# Two helices on a mostly helical surface: reading mutations at a minibinder interface

The target is an unannotated protein from a freshwater metagenome. The binder covers a broad, mostly helical surface, rich in small residues such as Gly14, Ala21, Gly132 and Ala136, with larger hydrophobic ones such as Leu139, Ile153 and Leu157 among them. The strand Met1 to Thr4 lies at one part of this surface, and a loop containing Trp165 and Ile168 lies at another.

The binder is a 66-residue minibinder: a short leading loop, then two helices that both face the target. Each variant below is compared with the reference, the best design so far. Every structure and every binding outcome here comes from computation, not from an experiment.

Target sequence: MHVTGITCAISHSGANTVKIALEKATAMNIKSSFDLNIRRKLWSEEDAKKVLAPLAKNVDLLIGGEDEYQAVFGAQEPKNVLAEANKRGCKIAVMTKGDQKMRYSIDGNYAELTPPKVVAVDPVGSGDAFTGGVIAGLLSGMSAQQALEQGSICGALVASMFGDWTGIPTGVAGVVSSQIAQKVRGN

Starting binder, the first reference: HRYSREELRRQLKRAAANFANAKEAFEEEFAEHAGDSEVLREEAKRLRRIFTRILRKIRRRLAELS

Structure prediction before any mutation:
Amino acid sequence: MHVTGITCAISHSGANTVKIALEKATAMNIKSSFDLNIRRKLWSEEDAKKVLAPLAKNVDLLIGGEDEYQAVFGAQEPKNVLAEANKRGCKIAVMTKGDQKMRYSIDGNYAELTPPKVVAVDPVGSGDAFTGGVIAGLLSGMSAQQALEQGSICGALVASMFGDWTGIPTGVAGVVSSQIAQKVRGN
Amino acid sequence: HRYSREELRRQLKRAAANFANAKEAFEEEFAEHAGDSEVLREEAKRLRRIFTRILRKIRRRLAELS
């Protein structure tokens, strides 16, 4: 089961539906994922915290950007925020920052993964490709670390330059900066 | 990290298989729990479209590697 913060921002009924679904998944021992996914056009960070902080617990996979984790869990060092997510029962907590180093904590064990550097020709959907790759890996019985590596490759693949073969995991011949990819993806 | 061309081919073949299997399992797991609410049904539909799009891109890149 995969849910997002966007659903919670649209309406009270959407937020209540996500709450009930997550509680049911926990009670039935169903694997769940939650993407914080704060759209500041839909609500303030304060309102997002009030709704999302009580929901960000007891999921198998918690995903969000560095600023989204800080909005929900408070301004702390990334390692401490991810450890807090694990203490709340989130087995795999993943903090992303565009195409830069991601930070994660699996059952209290902190680690980092640098995504492949690529030329971003079509960065739209690279975050979705990362999330999809992680979910697909976990459903197929991969370890959390293997699933995160698959997700990072899928994200880079979706964003990569057509025909630039040496640029996708090697980072060779990259021509599009992370600044352009960040601008296209937005905040 | 860098991947050799052969390592990347292996990783993409594995990812394609995992996405194909997940796409089939998705309708069973998410439909069981999303079928009670329009909100959850729309989340499941969105994620299924994402998997379909990514799988097409992976297969295209695999063809480029061969």

## The leading loop and the start of helix 1

The first variant carries L8F. In the reference, the binder's Leu8, early in helix 1, packs against the target's Trp165 and Ile168. Applied to the reference, L8F is predicted to disfavor binding, so Leu8 stays. Phe8 only grazes Ile153, Leu157 and Ile168, and the Trp165 contact is gone. The flat, bulkier ring probably fits this spot less well than leucine.

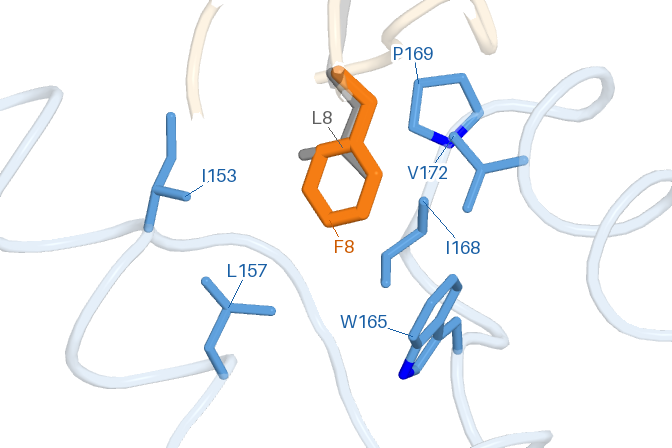
Close-up of L8F, with the old side chain in gray, the new one in orange and target residues including Ile153, Trp165 and Ile168 in blue. Each close-up shows one of several predicted models, with close polar atoms joined by dashes; the description keeps to bonds found in a majority of the models.

The next variant is Y3F, in the loop before helix 1. The binder's Tyr3 hydrogen-bonds to the target's Glu149 and packs on Ile153. Scoring Y3F suggests poorer predicted binding, and the reference is unchanged. Phe3 has no steady contact with the target, and Lys57, in helix 2, loses its packing on Val158. The mutation removes only a hydroxyl, so the lost hydrogen bond is a likely part of the cause.

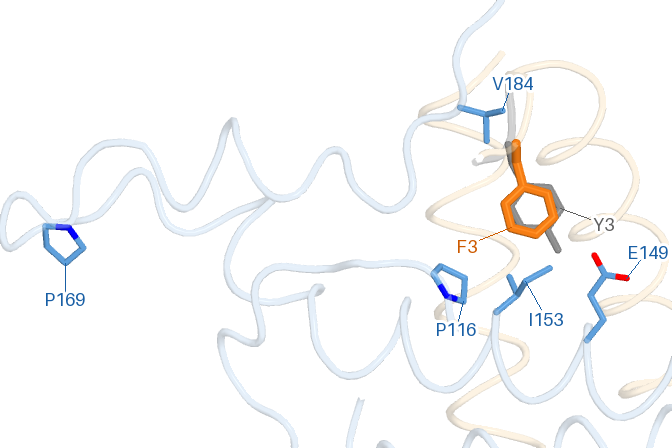
Close-up of Y3F, with target residues including Glu149 and Ile153.

## Helix 2 beside Asp128

R46Q changes a residue in helix 2. The binder's Arg46 forms a salt bridge with the target's Asp128. Looking at R46Q, the predicted verdict is strongly unfavorable, and Arg46 is kept. The model doesn't settle on a trustworthy placement for this variant, so its contacts can't be read. Glutamine is neutral and can't replace the charge pairing, which may explain much of the drop.

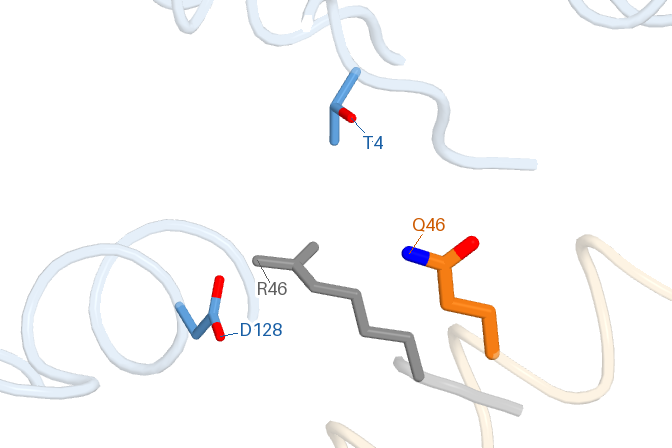
Close-up of R46Q, with target residues Thr4 and Asp128.

## The loop and the inner face of helix 1

R2W returns to the leading loop, where the binder's Arg2 packs on the target's Thr170. Under R2W, the predicted affinity hardly moves, and the reference keeps Arg2. Trp2 packs on Ala173 instead. One modest contact seems to be exchanged for another.

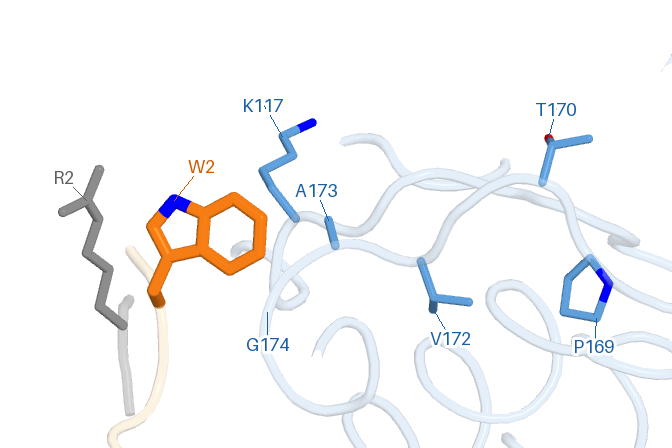
Close-up of R2W, with target residues including Thr170 and Ala173.

The next variant joins two mutations in helix 1, Q11L and A15L. The binder's Gln11 packs on the target's Ile153, and its Ala15 on Gln150. Applied together to the reference, they are predicted to favor binding, and both are carried forward. Leu11 and Leu15 keep those same partners while the whole pose shifts. Tyr3 now packs on Ile168, Glu43 on Thr4 and Phe51 on Ala136, while Leu8 loses Trp165, Arg14 loses Met142 and Asn18 loses Ala136. More hydrophobic surface on this face is a plausible reason, but the pair can't be divided into separate shares.

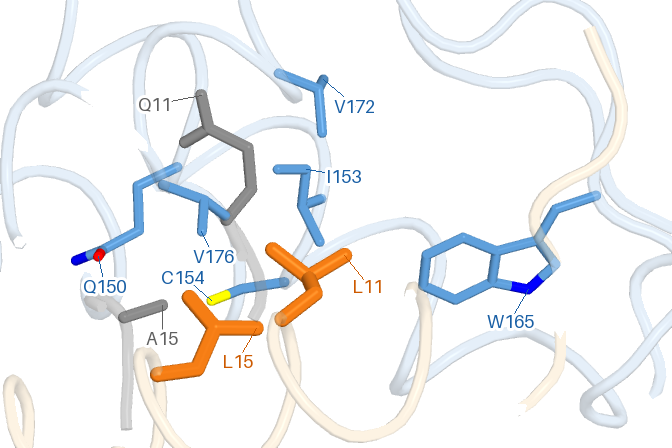
Close-up of Q11L and A15L, with target residues including Gln150, Ile153 and Val176.

Y3M is tried on this new reference, in which the binder's Tyr3 packs on the target's Ile168. Scoring Y3M suggests better predicted binding, and Met3 joins the reference. It packs on both Ile168 and Ala173. Nearby, Arg2 now packs on Thr166 and Leu8 on Trp165. A slim, flexible, hydrophobic chain probably suits these neighbors better than a tyrosine ring.

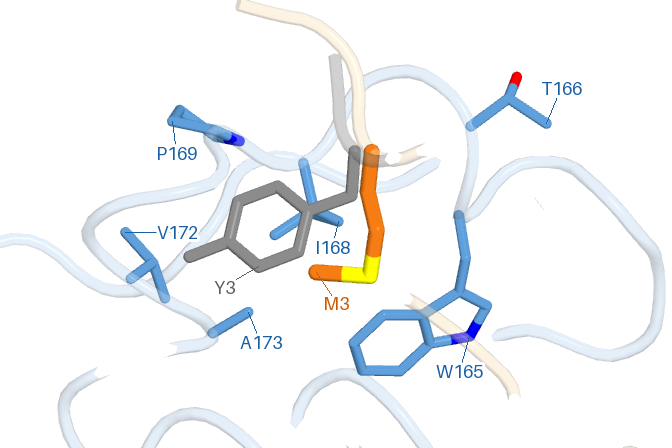
Close-up of Y3M, with target residues including Thr166, Ile168 and Ala173.

## Helix 1 near the target's first strand

F26Y and E29N come together, further along helix 1. The binder's Phe26 touches the target's Leu139 only lightly, and the side chain of Glu29 hydrogen-bonds to the backbone of Met1. Looking at F26Y with E29N, the predicted verdict is unfavorable, and neither is kept. Tyr26 lightly touches Met1, His2 and Leu139, while Asn29 has no steady contact. Leu40 gains packing on Thr17, but Asn18 loses a backbone hydrogen bond to Ser140, Phe51 loses Ala136 and Lys57 loses Leu157. Asparagine is shorter than glutamate and uncharged, which may explain the lost contact at 29, though the two effects can't be separated.

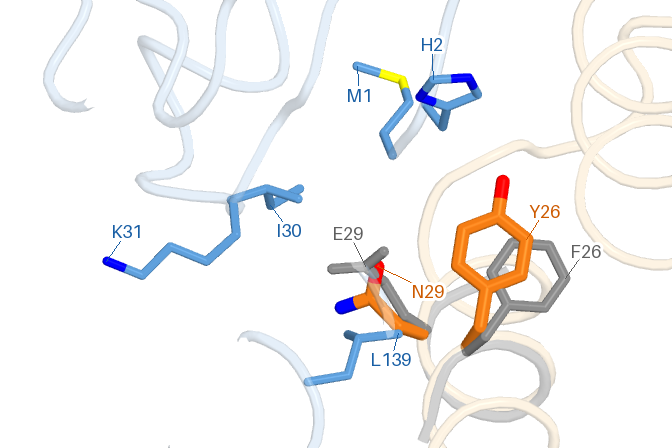
Close-up of F26Y and E29N, with target residues including Met1, His2 and Leu139.

## The middle of both helices

L15Q tests the binder's Leu15, which packs on the target's Gln150. Under L15Q, the predicted affinity moves sharply downward, and Leu15 stays. Gln15 only brushes Gln150 and Val172. Met3 loses Ala173, Leu11 loses Val176, and Asn18 loses its backbone hydrogen bond to Ser140. Glutamine is close to leucine in size but polar, so the likely problem is lost hydrophobic character.

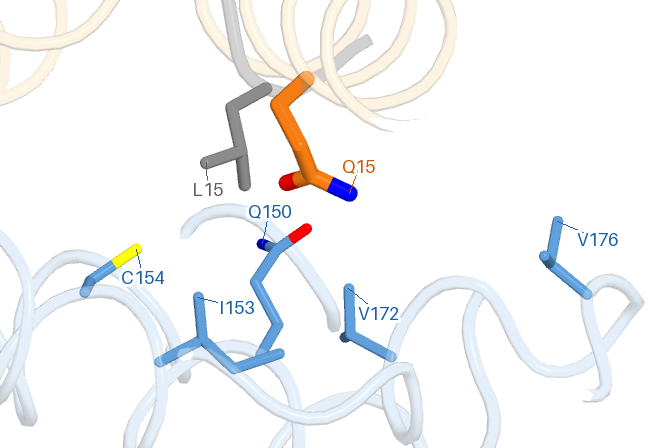
Close-up of L15Q, with target residues including Gln150, Val172 and Val176.

I54Q makes a similar exchange in helix 2, where the binder's Ile54 packs on the target's Ala129 and Gly132. Applied to the reference, I54Q is predicted to disfavor binding, and Ile54 remains. Gln54 still packs on Ala129 but not on Gly132. Phe51 gains Leu139, while Met3 loses Ala173, Leu11 loses Val176, and Arg53 loses a hydrogen bond to the backbone of Val124. A polar side chain is probably a poor match for this small, nonpolar patch.

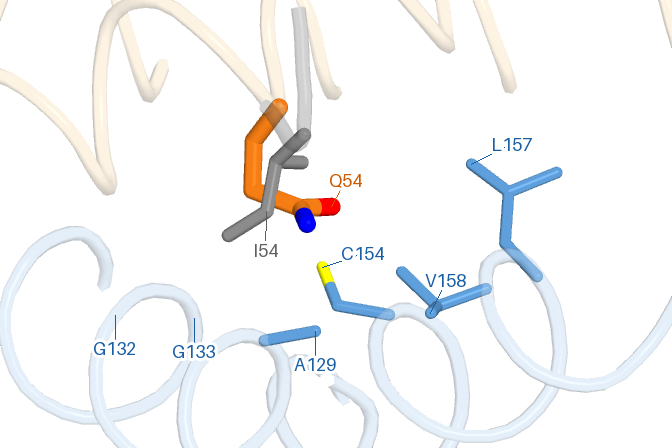
Close-up of I54Q, with target residues including Ala129, Gly132 and Cys154.

## The loop and early helix 1 again

R2T and L12S are made together. The binder's Arg2 packs on the target's Thr166, and Leu12 only skims Leu157. Scoring the pair suggests nearly unchanged predicted binding, and the reference stays as it is. Thr2 merely grazes Asp164, and Ser12 has no steady contact. The pose shifts: Arg14 packs on Met142, and Asn18 packs on Ala136 and trades its backbone hydrogen bond to Ser140 for one from its side chain. Met3 loses Ala173, and Leu11 loses Val176. These gains and losses may offset each other, but the contacts don't show how much each mutation matters.

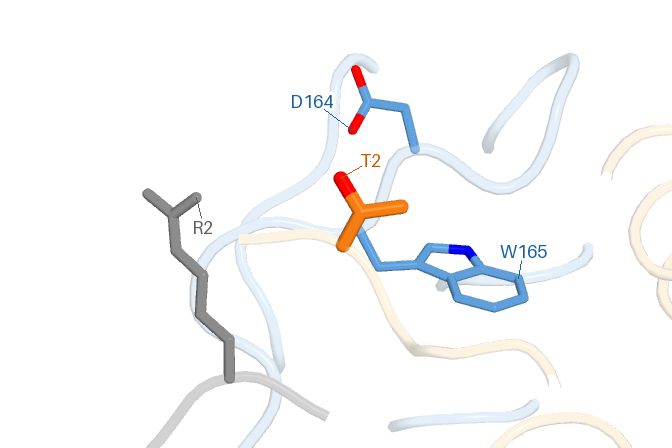
Close-up of R2T, with the old binder laid onto the new pose and target residues Asp164 and Trp165.

L11Y changes the binder's Leu11, which packs on the target's Val176. Looking at L11Y, the predicted verdict is neutral, and leucine is retained. Tyr11 packs on Ile153 instead. Both side chains can offer hydrophobic surface here, which fits the small difference.

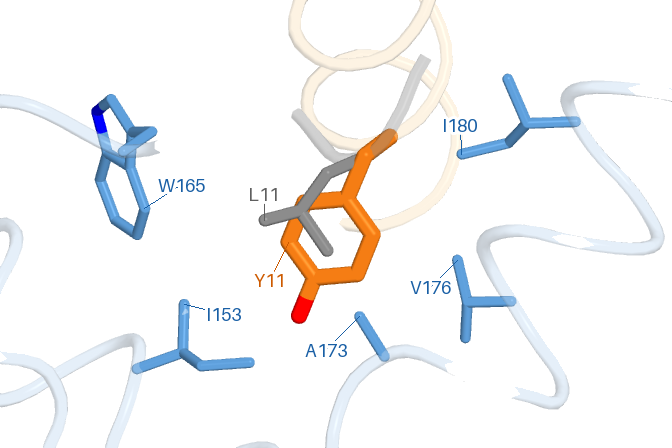
Close-up of L11Y, with target residues including Ile153, Ala173 and Val176.

## The far end of helix 1

H33V sits near the end of helix 1, where the binder's His33 packs on the target's Ile30. Under H33V, the predicted affinity moves upward, and Val33 enters the reference. It packs on Met1, Ala21, Lys24 and Ile30, and its backbone hydrogen-bonds to Lys24. Glu29 also packs on Ile30, and Leu40 on Thr17. A compact, nonpolar side chain probably suits this largely hydrophobic pocket better than histidine.

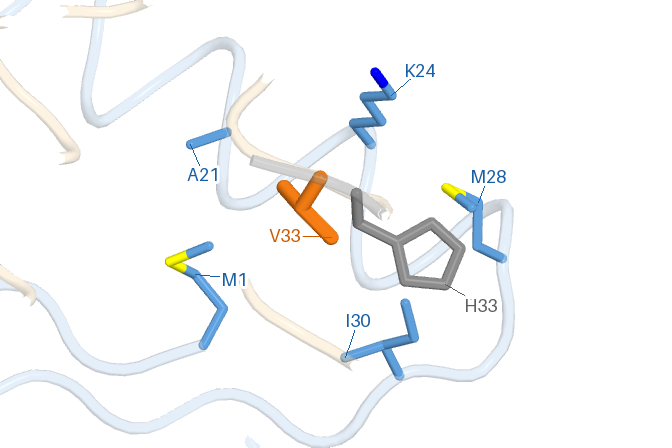
Close-up of H33V, with target residues including Met1, Ala21, Lys24 and Ile30.

## The central patch and the strand edge

N18R and F51K place a positive charge on each helix. The binder's Asn18 makes a backbone hydrogen bond to the target's Ser140 and side-chain hydrogen bonds to Gln150 and Gln179, while Phe51 packs on Gly132 and Ala136. Applied together, they are predicted to disfavor binding strongly, and neither is adopted. Arg18 is busy: it packs on Ser140, Met142 and Ile180 and hydrogen-bonds to Gln150 and to the backbone of Val175 and Ser178. Lys51 has no steady contact, though Val33 gains Ala25. Losing an aromatic ring from a nonpolar patch may weigh heavily, but Arg18 can't be cleared of blame.

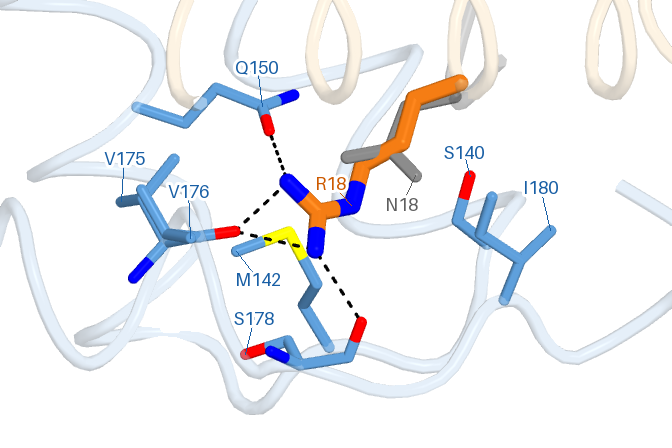
Close-up of N18R, with target residues including Ser140, Gln150 and Ser178.

E32Q and E43M each remove a negative charge. The binder's Glu32 packs on the target's Ile30. Glu43 packs on Val3, Thr4 and Thr7 and hydrogen-bonds to both threonines and to the backbone of Thr4. Scoring the pair suggests far poorer predicted binding, and both glutamates stay. Gln32 has no steady contact, and Met43 packs only on Val3 and Ala21. Arg46 gains a salt bridge with Asp128, Phe51 gains Leu139 and Arg2 swaps Thr166 for Asp164, while Val33 loses Met1 and Ala21. Methionine can't replace the hydrogen bonds of Glu43, a likely factor, though the pair leaves the shares open.

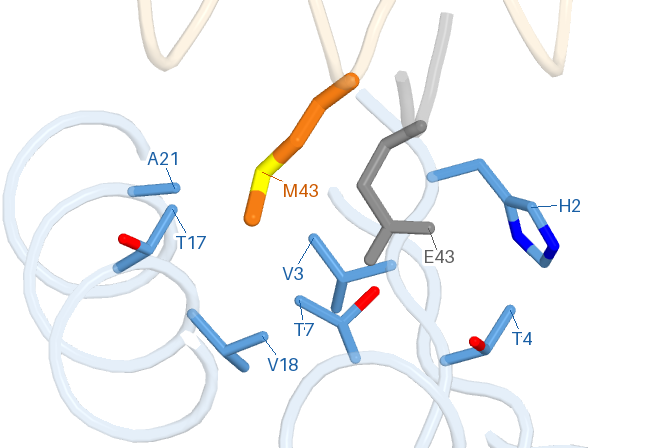
Close-up of E43M, with target residues including Val3, Thr4, Thr7 and Ala21.

L47N is in helix 2, where the binder's Leu47 packs on the target's His2 and Ile135. Looking at L47N, the predicted verdict is very unfavorable, and Leu47 is kept. Asn47 still packs on His2 and hydrogen-bonds to its backbone, but it loses Ile135. Phe26 gains Met1, His2 and Ile135, while Asn18 loses its backbone hydrogen bond to Ser140, Ala22 loses Leu139 and Glu43 loses a hydrogen bond to Thr4. The new hydrogen bond apparently doesn't repay the lost hydrophobic packing.

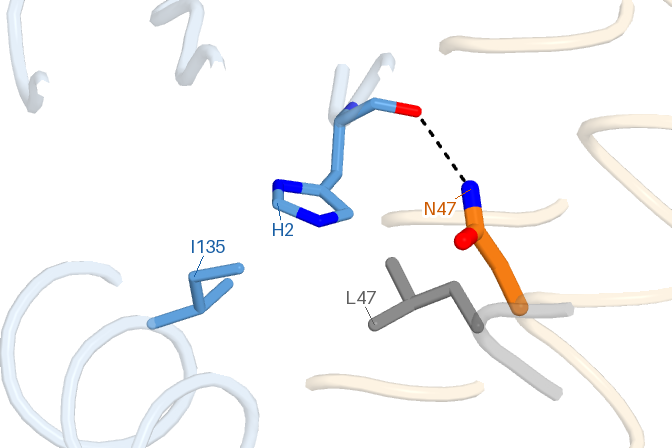
Close-up of L47N, with target residues His2 and Ile135.

## The whole interface

The best design overall is the reference that carries Y3M, Q11L, A15L and H33V. It is predicted to bind far better than the starting binder, and its interface is modelled with confidence.

Final binder: HRMSREELRRLLKRLAANFANAKEAFEEEFAEVAGDSEVLREEAKRLRRIFTRILRKIRRRLAELS

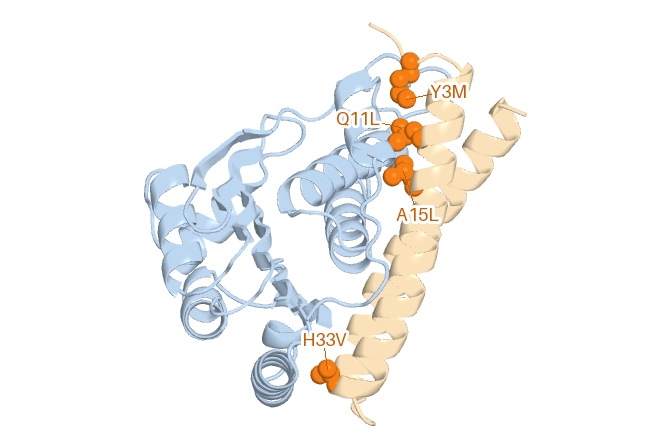
The whole final complex, with the target in pale blue, the binder in pale orange and the side chains that differ from the start as orange spheres.

## What this target wants from a binder

The predictions favor a hydrophobic core with polar contacts at chosen points. On helix 1, leucine is favored at 8 and 15, and valine at 33. Position 11 accepts leucine or tyrosine about equally. On helix 2, isoleucine at 54 and leucine at 47 are favored over polar replacements. Phenylalanine at 51 looks worth keeping, though it was changed only alongside Asn18.

In the loop, methionine is the best choice tried at 3, while position 2 appears tolerant. Arginine at 46 matters: it pairs with Asp128 at the start and hydrogen-bonds to Thr7 in the final model. Glutamate at 43 probably matters too, for its hydrogen bonds near Thr4 and Thr7, but it was changed only together with Glu32.

The main thing to avoid is a polar side chain in the hydrophobic core, even one that finds a new hydrogen bond, as Asn47 does. Nor does a long list of new contacts guarantee a better prediction, as the variant with Arg18 shows.